The surface covered in this design is a largely helical patch on an ArsR family transcriptional regulator from Alphaproteobacteria. It takes in the end of one helix, the loop that follows, some neighboring strand residues and the helix near the C-terminus. The binder is an antibody Fv, with VH and VL each numbered sequentially from its first residue. All structures and effects described here are model predictions, and none has been checked by experiment.

Target sequence: MKPTDLTELKTNANVMAARLKMMSHPERLLMLCRMDEGEVSVTELVALTGLSQSSVSQHLAMLREEGVVTIRGEAQTRYYSLKDNVVRQIIHALCDICENSCE

Starting design: VH: QVQLQQSGAELVRPGTSVKMSCKAAGYTFVRNTIGWIKQRPGHGLEWIGDINLDYGETNYNEKFKVKATLTADTSSVTAYMQLSSLTSEDSAIYYCTRIRRKSLAYWGQGTLVTVSA VL: DIVMTQSPSSLAMSVGQKVTLSCKSSQSVYSDNQNVNYLAWYQQKPGQSPKMLVYFADYRHSGVPDRFIGSGSGTDFTLTISSVQAEDLADYFCQQSLNGIITFGAGTKLELK

Predicted structure:
Amino acid sequence: MKPTDLTELKTNANVMAARLKMMSHPERLLMLCRMDEGEVSVTELVALTGLSQSSVSQHLAMLREEGVVTIRGEAQTRYYSLKDNVVRQIIHALCDICENSCE
Amino acid sequence: QVQLQQSGAELVRPGTSVKMSCKAAGYTFVRNTIGWIKQRPGHGLEWIGDINLDYGETNYNEKFKVKATLTADTSSVTAYMQLSSLTSEDSAIYYCTRIRRKSLAYWGQGTLVTVSA
Amino acid sequence: DIVMTQSPSSLAMSVGQKVTLSCKSSQSVYSDNQNVNYLAWYQQKPGQSPKMLVYFADYRHSGVPDRFIGSGSGTDFTLTISSVQAEDLADYFCQQSLNGIITFGAGTKLELK
């Protein structure tokens, strides 16, 4: 393995670890699973998680800063969407494992 | 495992209404949306609309919004579709589907509706 | 509405051959916000309900054999069956769901020679 290849491998590992860290909170994972189904309002995420609006907003800000989710405004409502396809594929794999293991 | 059980075949007269059911088993955690699809021989597949079982929200194909009425019973995890003012054009197999990621991930066995004078 | 055009309308093939089915949409079905194409493929065998093969253009649904390969982006999509089996005799439909409105292609009938 050449030195350039090792440097690139370490950079990719750091990116992957950051993605996994974003998913390592139960309520963030739940929100990500919901956003995988389509865009969603903060109000619906509050209802889904049972968290306060300020707590949901803080989690969304973390996810947005990392580029995992994106936001769209329409009138006075803000909608969040899952944009990062690495996180999406991890969610799909987890769902497949759970369905196979939950028997 | 997700399974959808639809009500049985219907033989009905023109001008009447029919209501069919779709009971979901293996209810899952995030979003439970049931779609309805019409299939006539030689006419392919047509999306009628969908309904969210958790909140009762509906989304209709413009073509069907007068013909079809979608309802749900959240406690029994059952979706219903009523077709009104039946004509021979309504003779078809009607499928319910469980929608995941805006795709028709799981399908019921279909309900045959025959409209005959 | 986004019109979905499938080609060919029918196709006869021998077991083991590679099959390529085309689906074209009148508008892009790519979502910038979700970073996916809202394009799915379904198989319907005679007397049976349709079954999903592929979603998001190239994500294979759980339990679907590896020989079914979805590809394409925007307006041009392909379903490839790398080595056709006897049980693959069916109608194949593509479907778009961008913006929450669902439309289907007219289908491709796959027959064995």

Each trial modifies the best design so far and is compared with it.

## Trial 1: VH T28V/Y55F/K102Q

VH T28, in CDR-H1, has no steady target contact. VH Y55, in CDR-H2, grazes target E44, and VH K102, in CDR-H3, grazes target E37. Given these replacements, the variant is expected to surpass the starting design in binding, and all three are carried forward.

VH F55, lacking the hydroxyl, now rests against E44, while V28 stays clear and Q102 still only brushes E37. Closer ring packing may help, but no replacement can be credited alone.

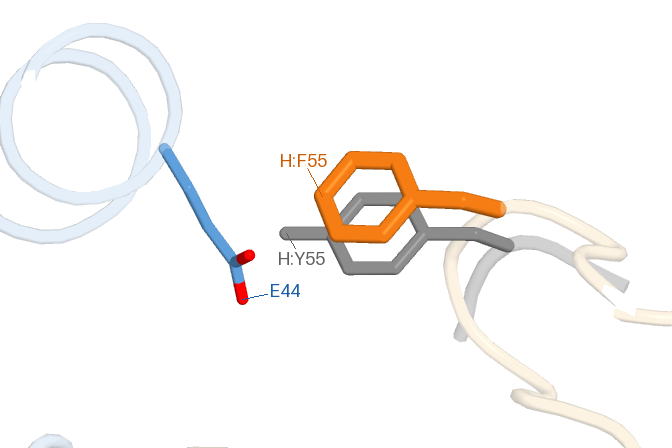
VH Y55F beside target E44, with the old side chain gray, the new one orange and target residues blue. Here and below, any dashes link polar atoms that lie close in one sampled model; the text follows the consensus of the predictions, so the two can differ.

## Trial 2: VH R100W, VL N33D/V36P

VH R100, in CDR-H3, forms a salt bridge with target E37 and hydrogen-bonds to the backbone of target C102. In CDR-L1, VL N33 makes a backbone hydrogen bond with target T70, and VL V36 leans on target R88. This mutant should bind far less avidly than the best design so far.

The model cannot place it with confidence. Losing the salt bridge is one possible cause, and proline's constraint on CDR-L1 is another.

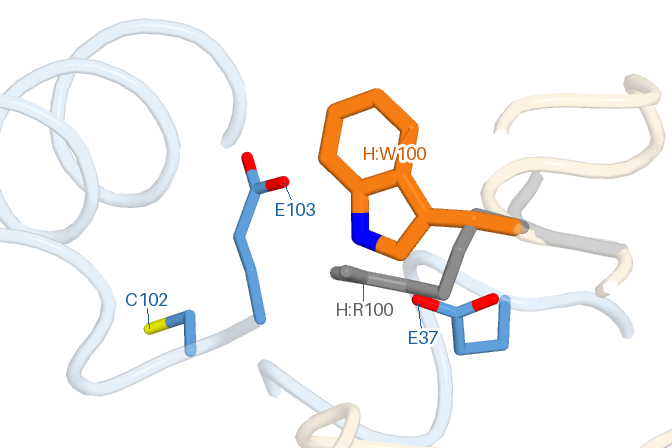
VH R100W, laid onto the earlier pose, with target E37, C102 and E103.

## Trial 3: VH R100F

Here VH R100, the partner of target E37, is replaced alone. The predicted verdict is strongly destabilizing for binding.

No reliable pose emerges. Phenylalanine offers bulk but neither charge nor side-chain hydrogen bonds, so it probably cannot stand in for arginine on this acidic surface.

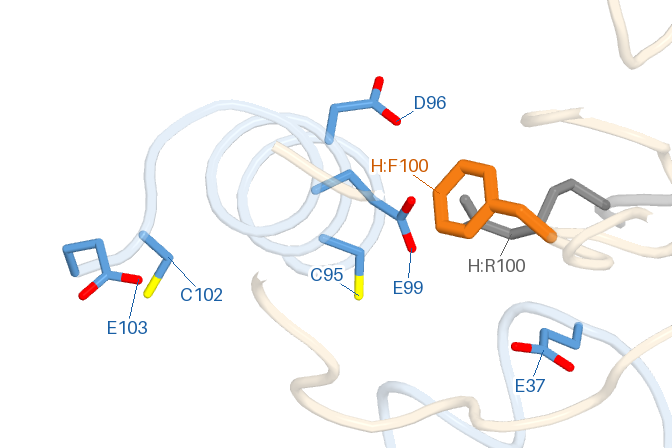
VH R100F near target E37, E99, C102 and E103.

## Trial 4: VH R101G

VH R101, also in CDR-H3, lies against target D36 and H92, forming a salt bridge with the first and a hydrogen bond with the second. It also makes a backbone hydrogen bond with target E37. Glycine here is predicted to weaken affinity greatly.

The binder's placement becomes uncertain. Removing the side chain presumably breaks the link between two target helices and may loosen the loop.

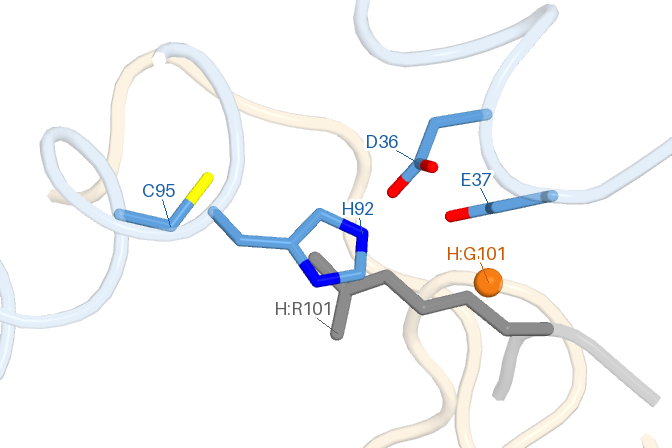
VH R101G with target D36, E37, H92 and C95.

## Trial 5: VH R100V

A small, branched side chain replaces VH R100, which pairs with target E37 and reaches target C102. Predicted binding trails far behind that of the best design so far.

VH V100 only skims E37, and a new contact between VH F29 and target C33 does not compensate. Small and large nonpolar residues both fare badly here, which suggests that arginine's charge and hydrogen bonding are what matter.

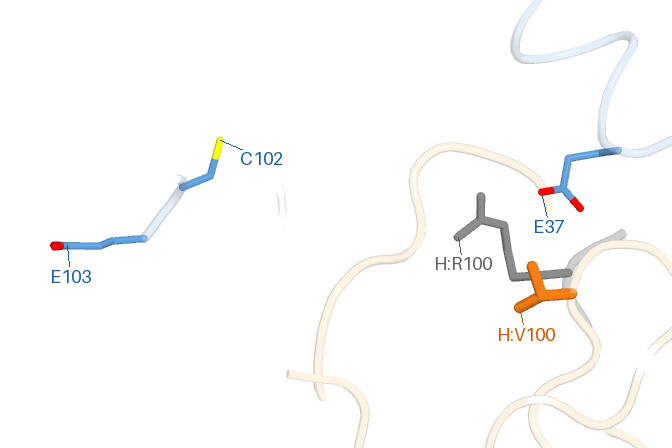
VH R100V with target E37, C102 and E103.

## Trial 6: VH Y27H, VL Q34W/N35W

VH Y27, in CDR-H1, grazes target E103. In CDR-L1, VL Q34 hydrogen-bonds to target S81 and makes a backbone hydrogen bond with target R88. VL N35 lies along target K83, hydrogen-bonds to its backbone and makes a backbone hydrogen bond with target N85. The variant is expected to fall far short of the best design so far in binding.

No dependable pose is found. Adjacent tryptophans may crowd a site suited to smaller amides, though the three effects cannot be separated.

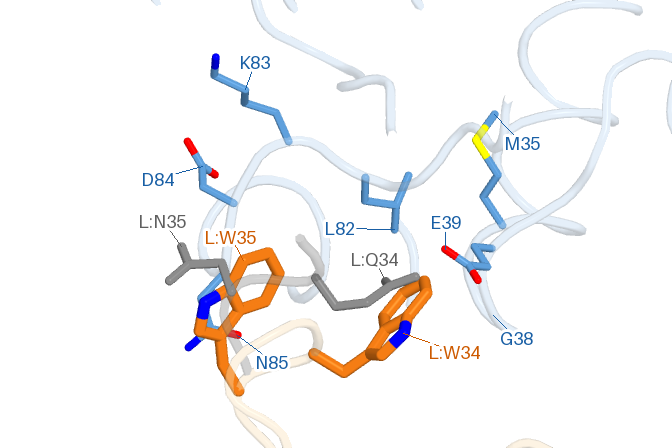
VL Q34W/N35W near target M35, G38, K83 and N85.

## Trial 7: VL Y55S

VL Y55, a framework residue, sits against target H92 and hydrogen-bonds to it. The serine mutant should bind less avidly than the best design so far.

VL S55 makes no lasting contact, probably because its hydroxyl cannot reach as far. VL Y59 also loses target R88 and Q89, and VL N33 loses target T70. New salt bridges from VH R100 to target E99 and from VH R101 to target D96 do not make up the difference.

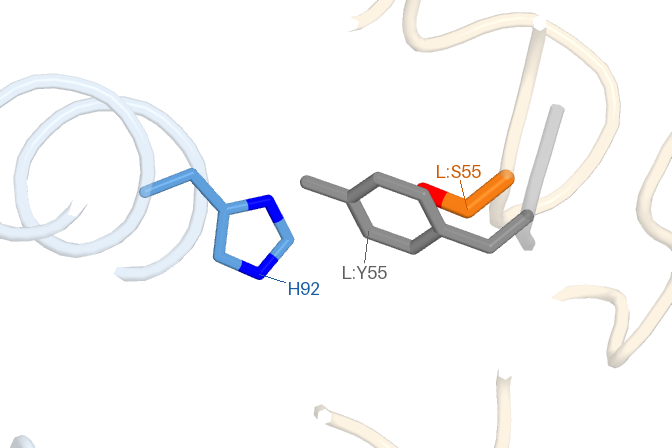
VL Y55S beside target H92.

## Trial 8: VH R101P

Proline replaces VH R101, which contacts target D36, E37 and H92. The computed verdict is heavily destabilizing for binding.

The model settles on no trustworthy pose. Flexible glycine and rigid proline give the same result, pointing to the missing arginine side chain as the likely common cause.

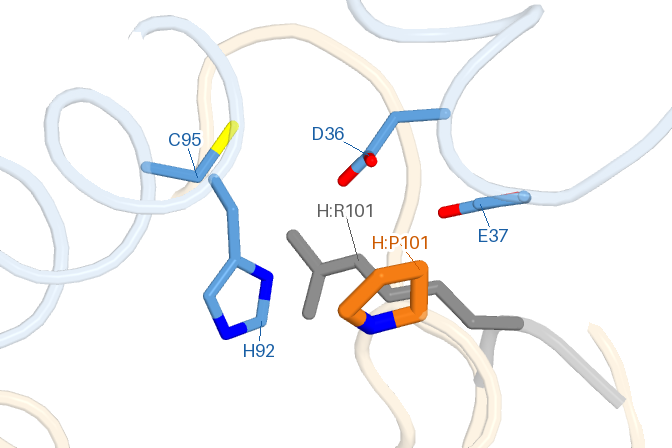
VH R101P with target D36, E37, H92 and C95.

## Trial 9: VL Q34N

This replacement keeps the amide of VL Q34, which hydrogen-bonds to target S81, but shortens the side chain by one carbon. It is predicted to weaken affinity sharply.

The pose shifts. VL N34 keeps the backbone hydrogen bond with target R88 but leaves S81, touching target G38 and hydrogen-bonding to the backbone of target E39. VL N33 loses target T70, and VL N35 loses its packing against target K83 and its bond with N85. VH R100 and R101 gain salt bridges to target E99 and D96, and VH F29 meets target C33, without offsetting this. Glutamine's reach seems to hold CDR-L1 in register.

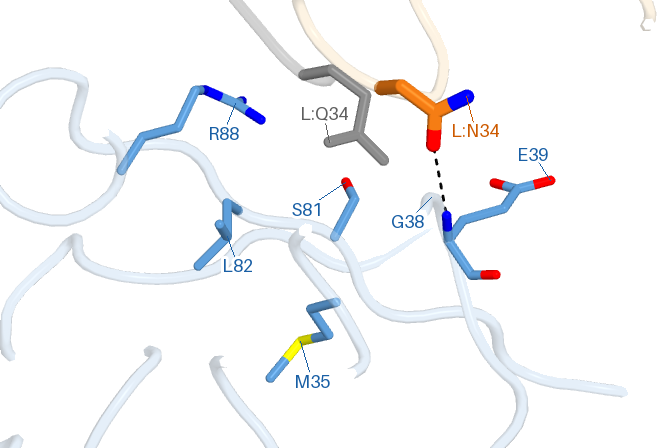
VL Q34N with target G38, E39, S81 and R88.

## Trial 10: VL D32E

VL D32, in CDR-L1, forms a salt bridge with target K83. Predicted binding by the glutamate variant resembles that of the best design so far, and the replacement is not kept.

VL E32 only brushes K83, while VH V30 gains contact with target C33. Either the salt bridge contributes little or that gain balances its loss.

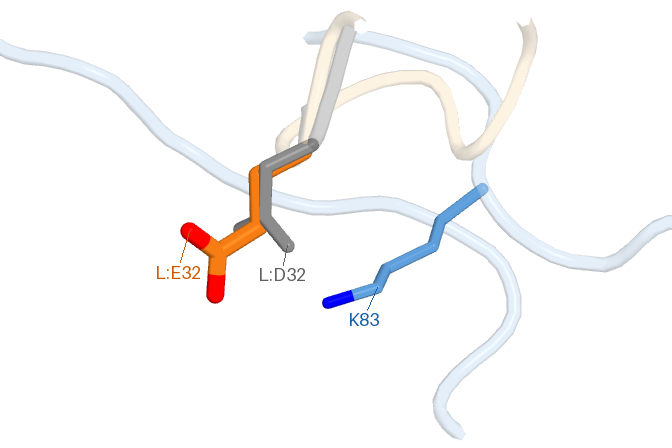
VL D32E beside target K83.

## Trial 11: VL Q34R

A longer, positively charged residue replaces VL Q34, which contacts target S81 and R88. Given Q34R, binding is expected to fall well below that of the best design so far.

The variant cannot be positioned reliably. Arginine may be too large or be repelled by R88. With asparagine also costly, this site appears to need a neutral side chain of glutamine's length.

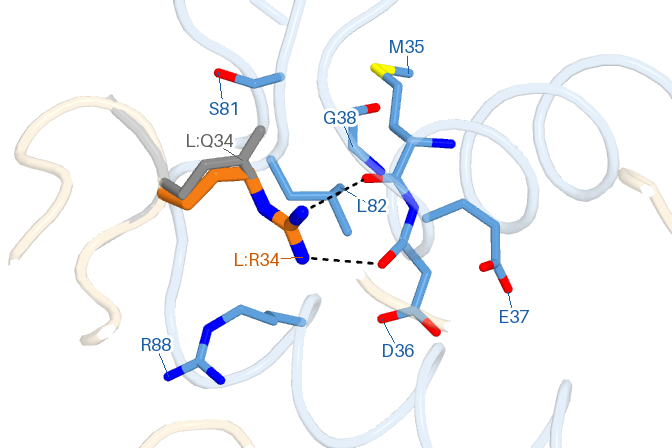
VL Q34R near target M35, G38, S81 and R88.

## Trial 12: VH Y106H, VL D32S/Q34K

VH Y106, in CDR-H3, hydrogen-bonds to target E103. VL D32 pairs with target K83, and VL Q34 contacts target S81 and R88. This mutant should bind much less avidly than the best design so far.

Its pose is unresolved. Lysine at VL 34 is a suspect, given the arginine result, but the other replacements may contribute.

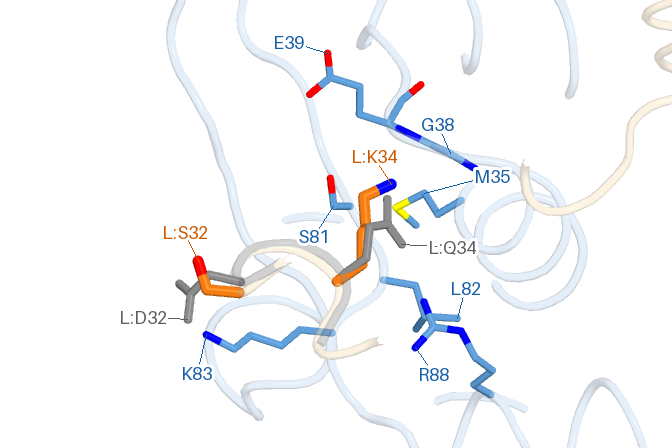
VL D32S/Q34K, laid onto the earlier pose, near target S81, K83 and R88.

## Trial 13: VH I99V/R101T, VL Y59L

VH I99, in CDR-H3, grazes target E37, and VH R101 spans target D36 and H92. VL Y59, in CDR-L2, covers target R88, Q89 and H92. The predicted verdict on the set is severely destabilizing for binding.

No convincing pose results. Earlier trials suggest that losing R101 could be enough, so we learn little about the other two positions.

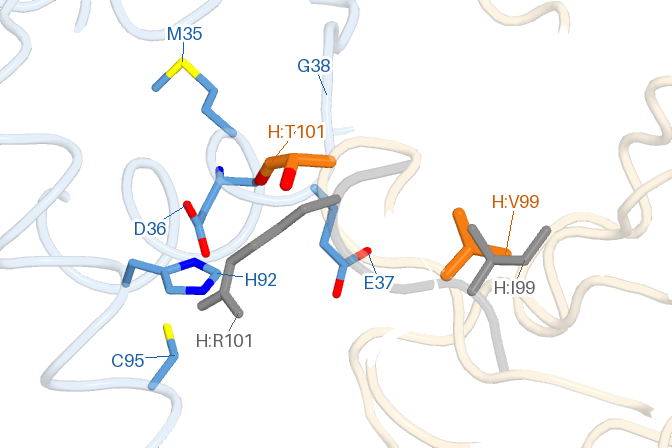
VH I99V/R101T near target D36, E37, H92 and C95.

## Trial 14: VH Y27K

Lysine replaces VH Y27, which has only marginal contact with target E103. It is predicted to improve affinity and is carried forward.

VH K27 lies against target E99. VH V30 also gains contact with target C33, and VH R101 now packs against target E37. A flexible, positive side chain plausibly suits the acidic C-terminal stretch, although K27 forms no salt bridge in the model.

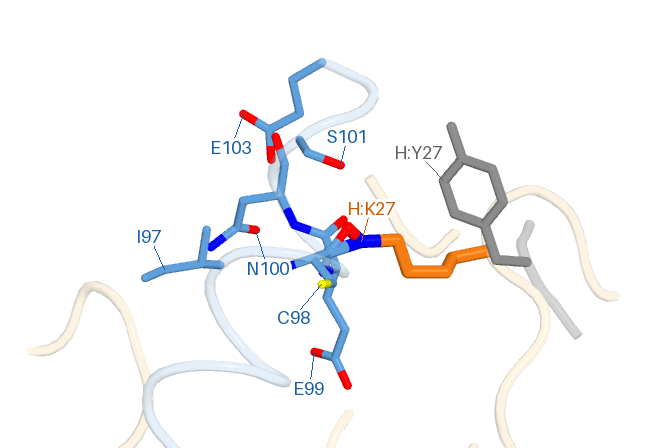
VH Y27K near target E99, N100 and E103.

## Trial 15: VL I101R

VL I101, in CDR-L3, has no steady contact with the target. Predicted binding by the arginine variant is about level with that of the best design so far, which keeps its isoleucine.

VL R101 also stays out of contact, so the added charge probably has no target partner within reach.

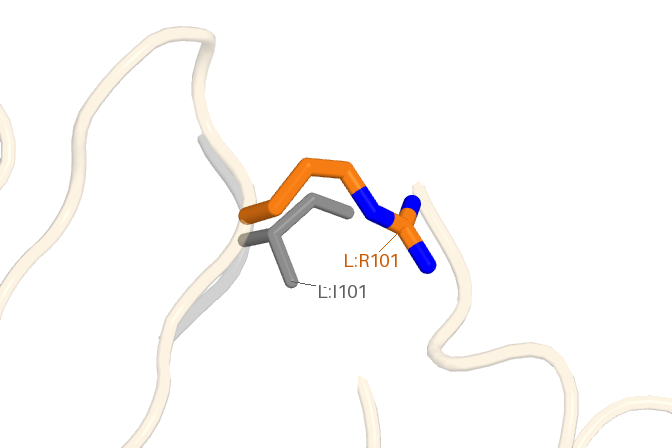
VL I101R, with no target residue close enough to draw.

## Trial 16: VH E57T

VH E57, in CDR-H2, makes no persistent target contact. Given E57T, the variant is expected to roughly equal the best design so far in binding, and it is not carried forward.

VH T57 likewise stays clear. Removing a negative charge outside the interface seems to matter little.

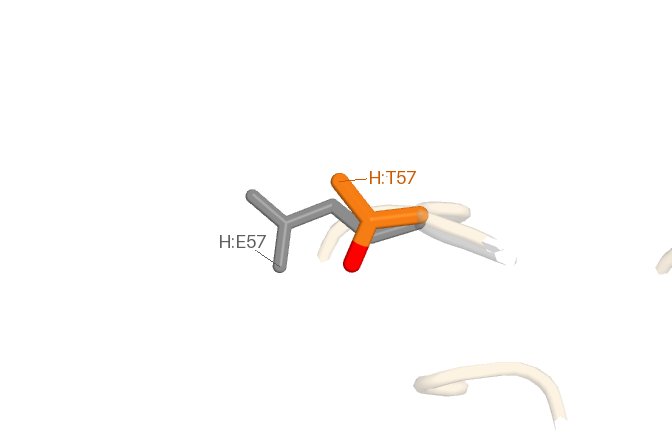
VH E57T, with no target residue near enough to show.

## Trial 17: VH R31K/R101K, VL F56D

VH R31, in CDR-H1, touches target E37 and R34, close to the latter's like charge. VH R101 engages target D36, E37 and H92. VL F56, in CDR-L2, rests on target R88 and H92. This mutant should bind far less avidly than the best design so far.

The model finds no secure placement. Lysine keeps the charge but lacks arginine's flat hydrogen-bonding group, and aspartate removes a packing ring. Either could matter, and neither is isolated.

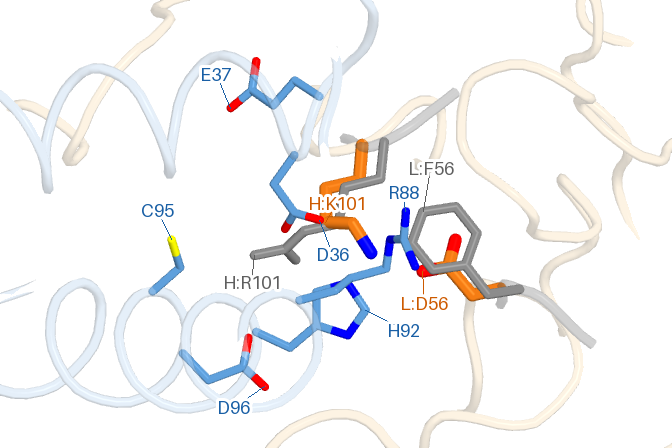
VH R101K and VL F56D near target D36, E37, R88 and H92.

## What this target wants from a binder

The best design overall comes from trial 14 and carries VH Y27K/T28V/Y55F/K102Q. It is predicted to bind better than the starting design, with moderate confidence in the modelled interface.

Final design: VH: QVQLQQSGAELVRPGTSVKMSCKAAGKVFVRNTIGWIKQRPGHGLEWIGDINLDFGETNYNEKFKVKATLTADTSSVTAYMQLSSLTSEDSAIYYCTRIRRQSLAYWGQGTLVTVSA VL: DIVMTQSPSSLAMSVGQKVTLSCKSSQSVYSDNQNVNYLAWYQQKPGQSPKMLVYFADYRHSGVPDRFIGSGSGTDFTLTISSVQAEDLADYFCQQSLNGIITFGAGTKLELK

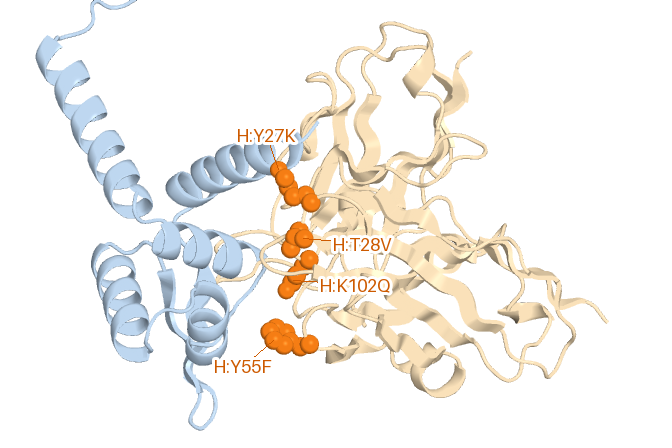
The final complex, with the target pale blue, the binder pale orange and side chains that differ from the start as orange spheres.

The predictions favor positive side chains facing the target's acidic residues. In the final model, VH R100 forms salt bridges with target E37 and E99, VH R101 links target D36 to H92, and VH K27 meets target E99. Added charge away from the interface brings no evident gain.

In CDR-L1, the predictions favor glutamine at VL 34, which in the final model touches target S81 and hydrogen-bonds to target R88 and the backbone of M35. Around target H92 they favor tyrosine at VL 55. The neighboring rings of VL F56 and Y59, and the amide of VL N35 beside target K83, also line the interface, though none is varied alone.

The changes to avoid, by these predictions, are nonpolar residues at VH 100, loss of arginine at VH 101, shorter or positively charged residues at VL 34, and trimming VL Y55 to serine.